Engineer: The surface covered here is a largely helical patch on a YolD-like family protein from Oceanobacillus sp. J11TS1, and the binder is a nanobody.

Target: MEIRDRGTMKWTSLMLPEQVELLRKMREERDRKEKPILDEQQIEENGFQLMMAHKDNLYVEIKHYKDYDFHFYQGYIDRINYQDKYINAVEKLGDNDFIRIKFDDILDVSIL

Starting nanobody: EVQLVESGGGLVQAGGSLRLSCVASGIGVNMNETAWYRQPPGNERDWVATIFYNLLKYADSVKGRFTVSRDNAKNTLYLQMNSLEPEDTATYYCWDFELQIWGQGTLVTVSS

How do they meet?

Analyst: Every structure and outcome here is predicted rather than measured. Numbering runs sequentially along each chain. The target presents hydrophobic Phe48, Met51 and Met52, flanked by its Glu44 and Glu45 at one end and Lys55 and Asp56 at the other. The nanobody's CDR2 covers the glutamate end, CDR3 covers the other with framework help, and both reach the middle.

Engineer: With the start as incumbent, how does the nanobody mutant Thr50Phe/Trp95Asp fare?

Analyst: It ranks far worse. Thr50 rests on target Phe48 and Trp95 on target Lys55, but the mutant has no reliable pose. Crowding at 50 or lost aromatic packing at 95 could be responsible.

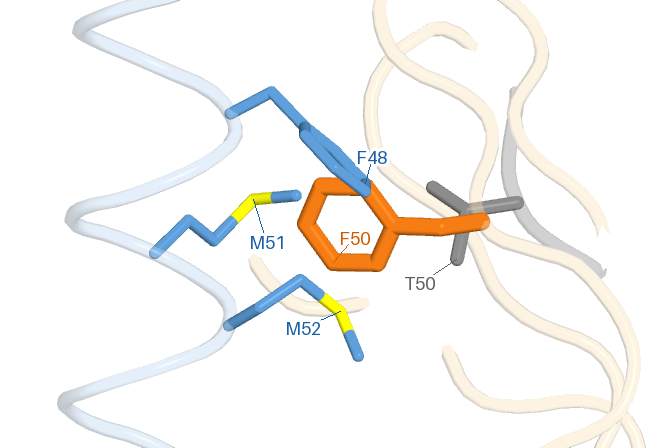
Thr50Phe overlaid on the incumbent's pose, with the old side chain gray, the new one orange, and target Phe48, Met51 and Met52 blue. In every panel, a dashed line is a polar contact in that particular model; some don't hold up in repeat predictions, and the text doesn't count them.

Engineer: What about Glu33Tyr/Thr50Arg/Lys57His/Phe97Leu?

Analyst: The calculation strongly disfavors it. All four original residues touch the hydrophobic patch, and Lys57 forms a salt bridge with target Glu45. The mutant's placement is uncertain, and no single mutation can be blamed.

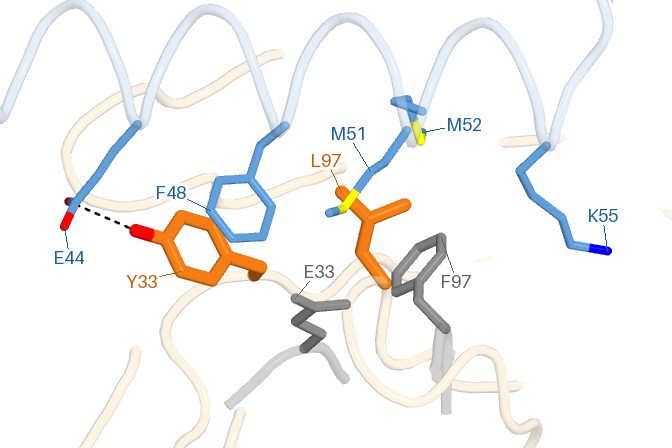
Phe97Leu and Glu33Tyr with target Phe48, Met51, Met52 and Lys55.

Engineer: And Asn54Ser/Gln100Glu?

Analyst: It ranks better and becomes the incumbent. Asn54 hydrogen-bonds to target Glu44; serine keeps such a bond and adds a backbone one, perhaps because its shorter side chain lets the loop settle closer. Position 100 has no stable contact either way, though its contribution cannot be excluded.

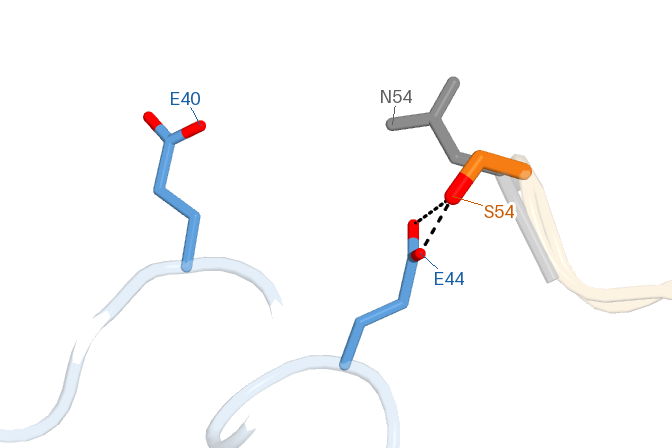
Asn54Ser with target Glu40 and Glu44.

Engineer: What does Ser54Trp/Phe97Trp do?

Analyst: It is a far poorer predicted binder, with no dependable pose. Ser54 bonds to target Glu44, while Phe97 lies against target Met51, Met52 and Lys55. Tryptophan may be too bulky for either site.

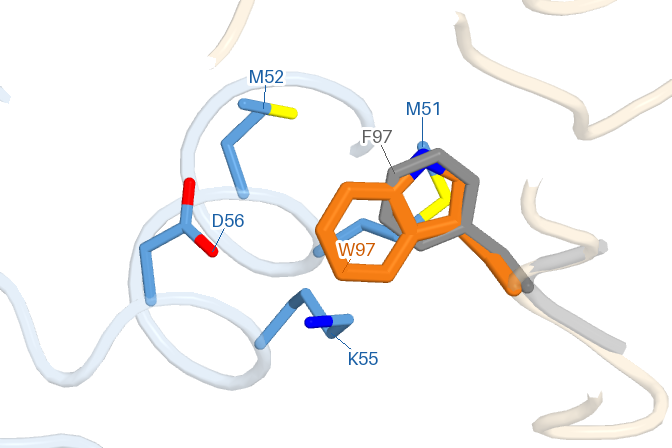
Phe97Trp overlaid on the incumbent's pose, with target Met51, Met52 and Lys55.

Engineer: How about Gly28Thr/Asn30Arg/Glu98Gln/Leu99Ser?

Analyst: The calculation favors it, so all four carry forward. None of these CDR1 and CDR3 positions steadily touches the target before or after, although Thr50 gains contact with target Met52. The contacts don't clearly explain the improvement.

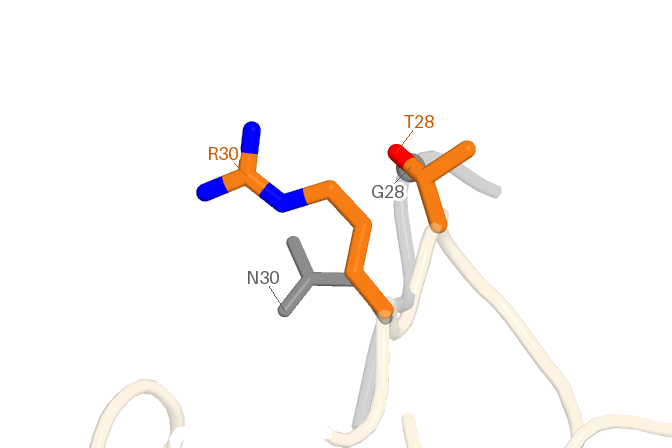
Gly28Thr and Asn30Arg, with no target residue near enough to draw.

Engineer: And Thr50Val/Leu55Val?

Analyst: That ranks far worse. Thr50 meets target Phe48 and Met52, and Leu55 spans target Glu44 and Phe48. Valine removes a hydroxyl at 50 and shortens the reach at 55. Either might matter, but the new contacts are unresolved.

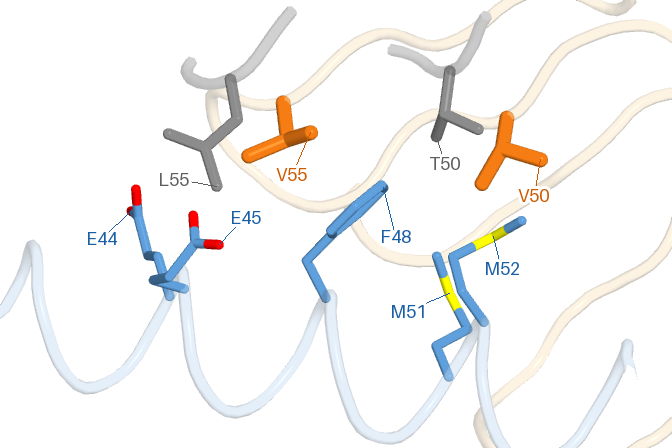
Leu55Val and Thr50Val with target Glu44, Phe48 and Met52.

Engineer: What happens with Phe52His/Leu55Tyr/Lys57Ile/Phe97His?

Analyst: It is predicted to be highly deleterious and cannot be placed reliably. Phe52 normally covers target Glu44, Gly47, Phe48 and Met51. Histidines probably suit the hydrophobic patch less than phenylalanines do, and isoleucine cannot form Lys57's salt bridge.

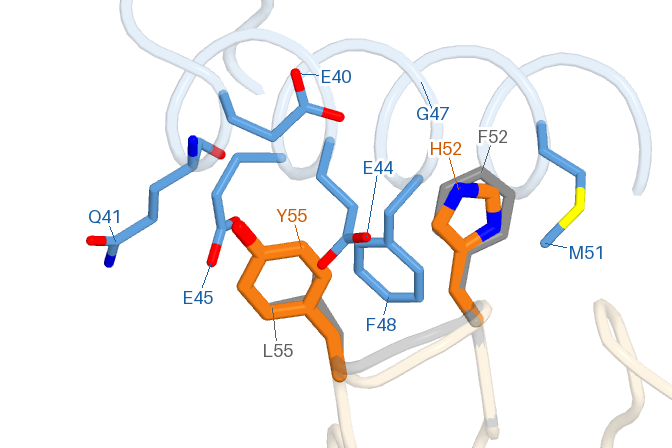
Phe52His and Leu55Tyr overlaid on the incumbent's pose, with target Glu44, Gly47, Phe48 and Met51.

Engineer: What about Glu33Met/Thr34Ile?

Analyst: This is a better predicted binder and the new incumbent. Glu33 touches target Met51, whereas Met33 also reaches target Phe48, plausibly because a flexible nonpolar chain suits this patch better than a carboxylate. Position 34 makes no steady contact but could act indirectly. Tyr37 trades its hydrogen bond with target Asp56 for packing against target Lys55, Gln98 picks up target Tyr82, and Thr50 loses target Met52.

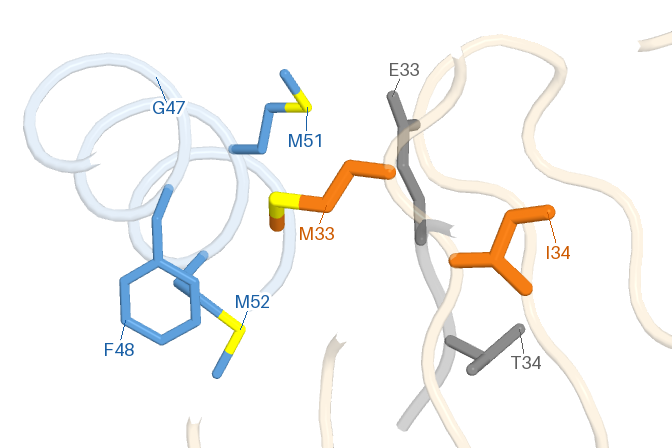
Glu33Met and Thr34Ile with target Phe48, Met51 and Met52.

Engineer: How does Thr50Arg/Tyr53Gly compare?

Analyst: It ranks far worse, without a trustworthy pose. In the incumbent, Thr50 touches target Phe48 and Tyr53 leans on target Glu44. Arginine may force a charge against the target's ring, while glycine removes a side chain and may loosen CDR2.

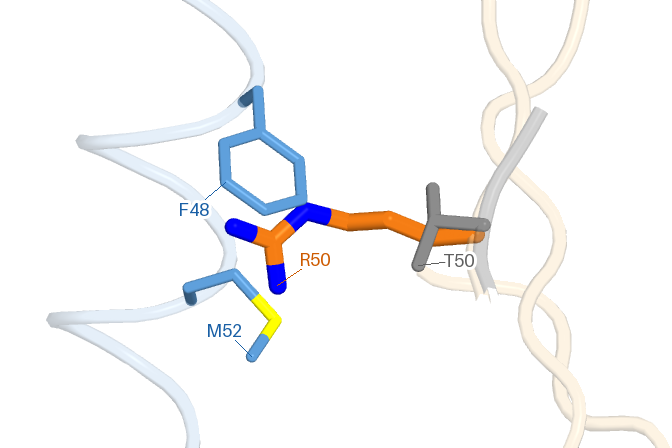
Thr50Arg overlaid on the incumbent's pose, with target Phe48 and Met52.

Engineer: And Leu55His/Glu100Asn?

Analyst: The calculation heavily disfavors it and leaves its position unclear. Glu100 only grazes target His54, so losing Leu55's packing against target Glu44 and Phe48 seems the likelier cause.

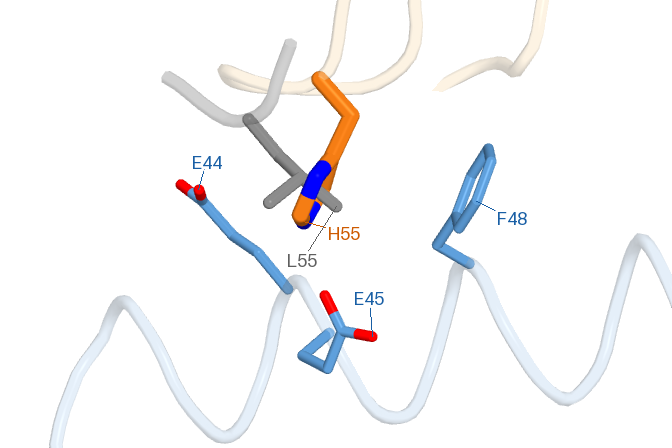
Leu55His with target Glu44, Glu45 and Phe48.

Engineer: What comes of Phe52Leu/Ser54Ile?

Analyst: It is a much poorer predicted binder. Phe52 covers target Glu44, Gly47 and Met51, but Leu52 reaches only target Phe48. Ile54 loses the hydrogen bond to target Glu44. Trp47 also leaves target Phe48 and Gln98 leaves target Tyr82, though Tyr37 regains target Asp56 and Met33 adds target Met52. A flat ring may fit best over the space that glycine leaves on the target helix.

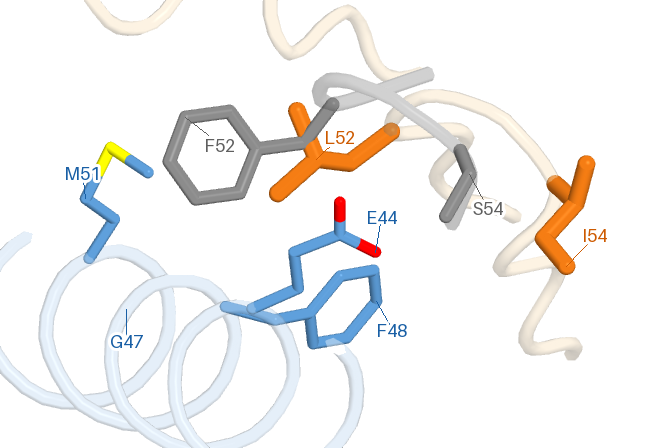
Phe52Leu and Ser54Ile with target Glu44, Gly47, Phe48 and Met51.

Engineer: How about Trp95Asp/Phe97Tyr?

Analyst: It ranks far worse, and its binding mode is uncertain. Both original rings lie against target Lys55. Aspartate could in principle pair with that lysine's charge, but the lysine's hydrocarbon stem may prefer aromatic cover.

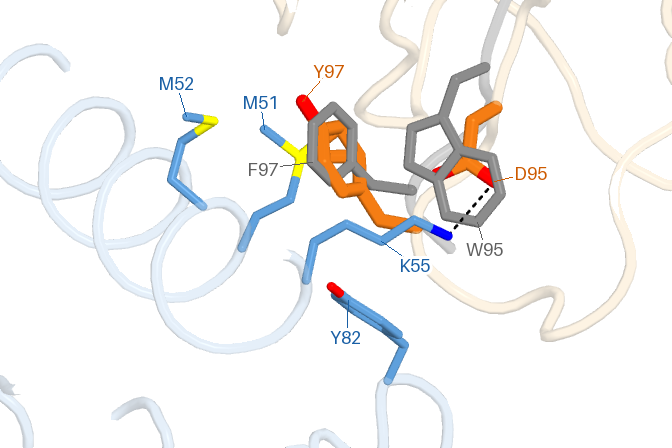
Phe97Tyr and Trp95Asp with target Met51, Met52, Lys55 and Tyr82.

Engineer: And Tyr53Asn/Leu55Val/Lys57His/Phe97Asp?

Analyst: The set is predicted to be severely deleterious, with no credible pose. It alters CDR2 residues that contact target Glu44, Glu45 and Phe48, and puts a charge where Phe97 meets the target's methionines. Burying that charge is probably costly.

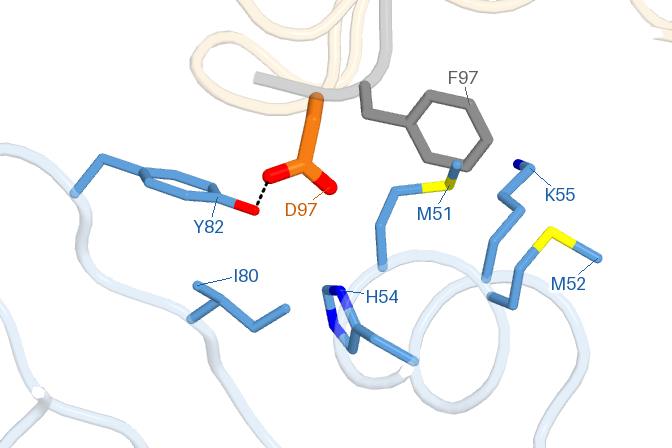
Phe97Asp with target Met51, Met52, His54 and Lys55.

Engineer: Where does Tyr53Lys/Ser54Asn land?

Analyst: It ranks worse. Lys53 lies against target Glu44 as tyrosine does, but forms no salt bridge. Asn54 merely brushes that glutamate, losing serine's hydrogen bond, while Met33 gains target Met52. Asparagine makes that bond in the starting design, so its surroundings seem to matter.

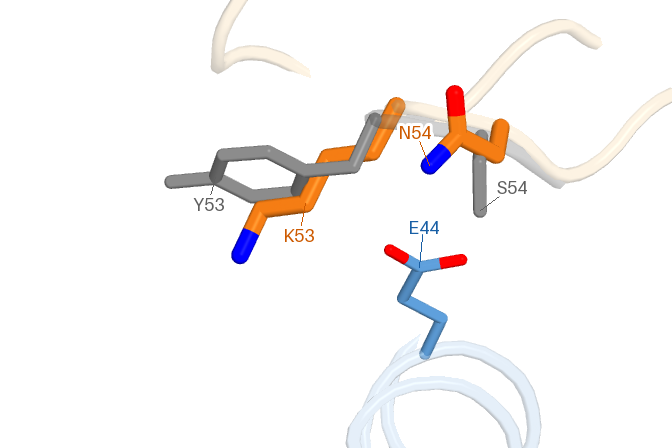
Tyr53Lys and Ser54Asn with target Glu44.

Engineer: What about Leu55Arg/Lys57Phe?

Analyst: It is strongly disfavored by the calculation, with no settled placement. Leu55 and Lys57 both touch target Phe48, and Lys57 pairs with target Glu45. The nonpolar and positive roles apparently cannot be swapped this way.

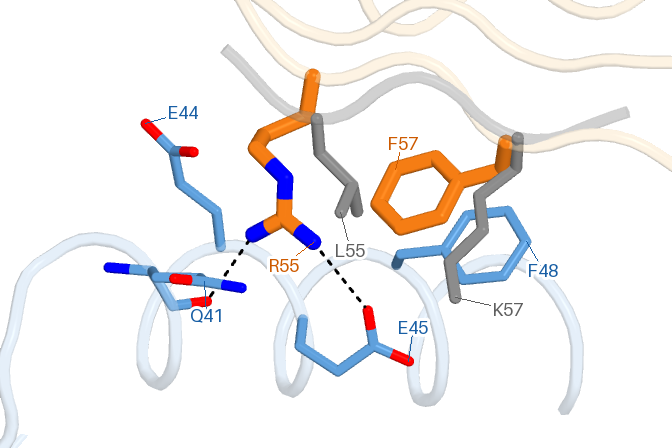
Leu55Arg and Lys57Phe with target Glu44, Glu45 and Phe48.

Engineer: And Tyr53Gly/Phe97Tyr?

Analyst: This mutant ranks far worse. Tyr97 keeps phenylalanine's contacts with target Met51, Met52 and Lys55, while Gly53 retains little of tyrosine's contact with target Glu44. That points toward position 53, although the added hydroxyl at 97 could also carry a cost.

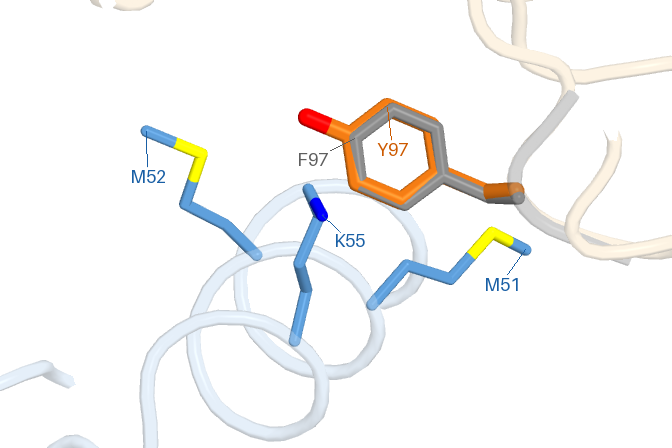
Phe97Tyr with target Met51, Met52 and Lys55.

Engineer: How does Leu55Tyr/Trp95Asp fare?

Analyst: It is a far poorer predicted binder whose contacts cannot be assigned. Tyrosine may not fit leucine's place against target Glu44 and Phe48, and aspartate removes the ring beside target Lys55. Trp95Asp never appears alone, so its share is unknown.

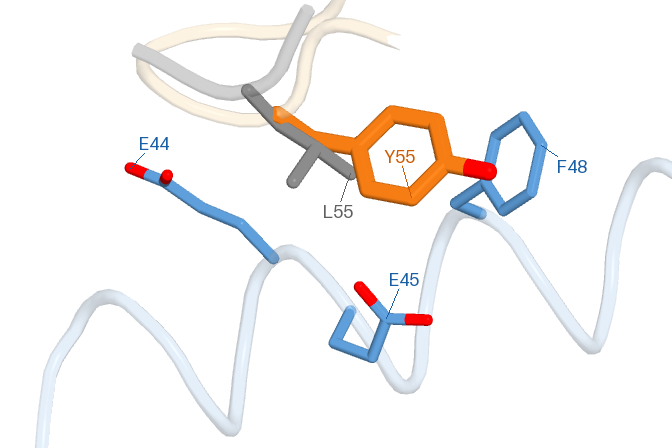
Leu55Tyr overlaid on the incumbent's pose, with target Glu44, Glu45 and Phe48.

Engineer: Which design ranks best overall?

Analyst: The incumbent carrying Gly28Thr/Asn30Arg/Glu33Met/Thr34Ile/Asn54Ser/Glu98Gln/Leu99Ser/Gln100Glu. It ranks far better than the start, with a confidently predicted interface.

Final nanobody: EVQLVESGGGLVQAGGSLRLSCVASGITVRMNMIAWYRQPPGNERDWVATIFYSLLKYADSVKGRFTVSRDNAKNTLYLQMNSLEPEDTATYYCWDFQSEIWGQGTLVTVSS

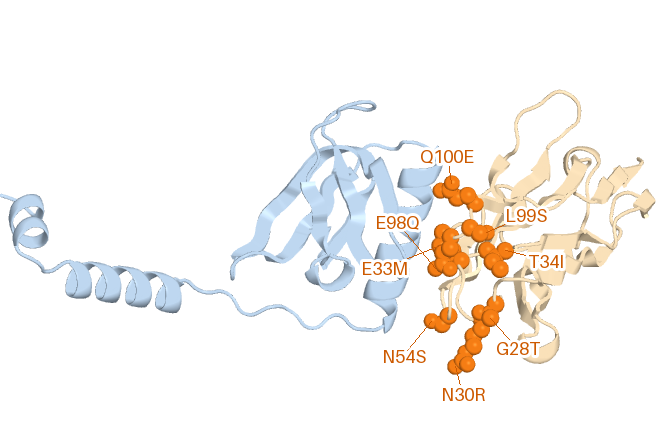
The final complex, with the target pale blue, the binder pale orange and side chains that differ from the start as orange spheres.

Engineer: What does this target want from a binder?

Analyst: The predictions favor mostly nonpolar cover over target Phe48, Met51 and Met52, supplied by the binder's flexible Met33, small Thr50, aliphatic Leu55 and aromatic Trp47, Phe52 and Phe97. At the acidic end, they favor a small hydrogen-bonding Ser54 and the ring of Tyr53 against target Glu44, with positive Lys57 opposite target Glu45. At the other end, the binder's aromatic Tyr37, Trp95, Phe97 and Trp102 surround target Lys55, and Gln98 touches target Tyr82.

They disfavor mutants with bulk at binder positions 50 or 54, glycine at 53, aspartate at 95, or replacements for Phe52, Leu55, Lys57 and Phe97, even conservative-looking ones. Since every mutant combines mutations, these preferences for individual positions remain inferences.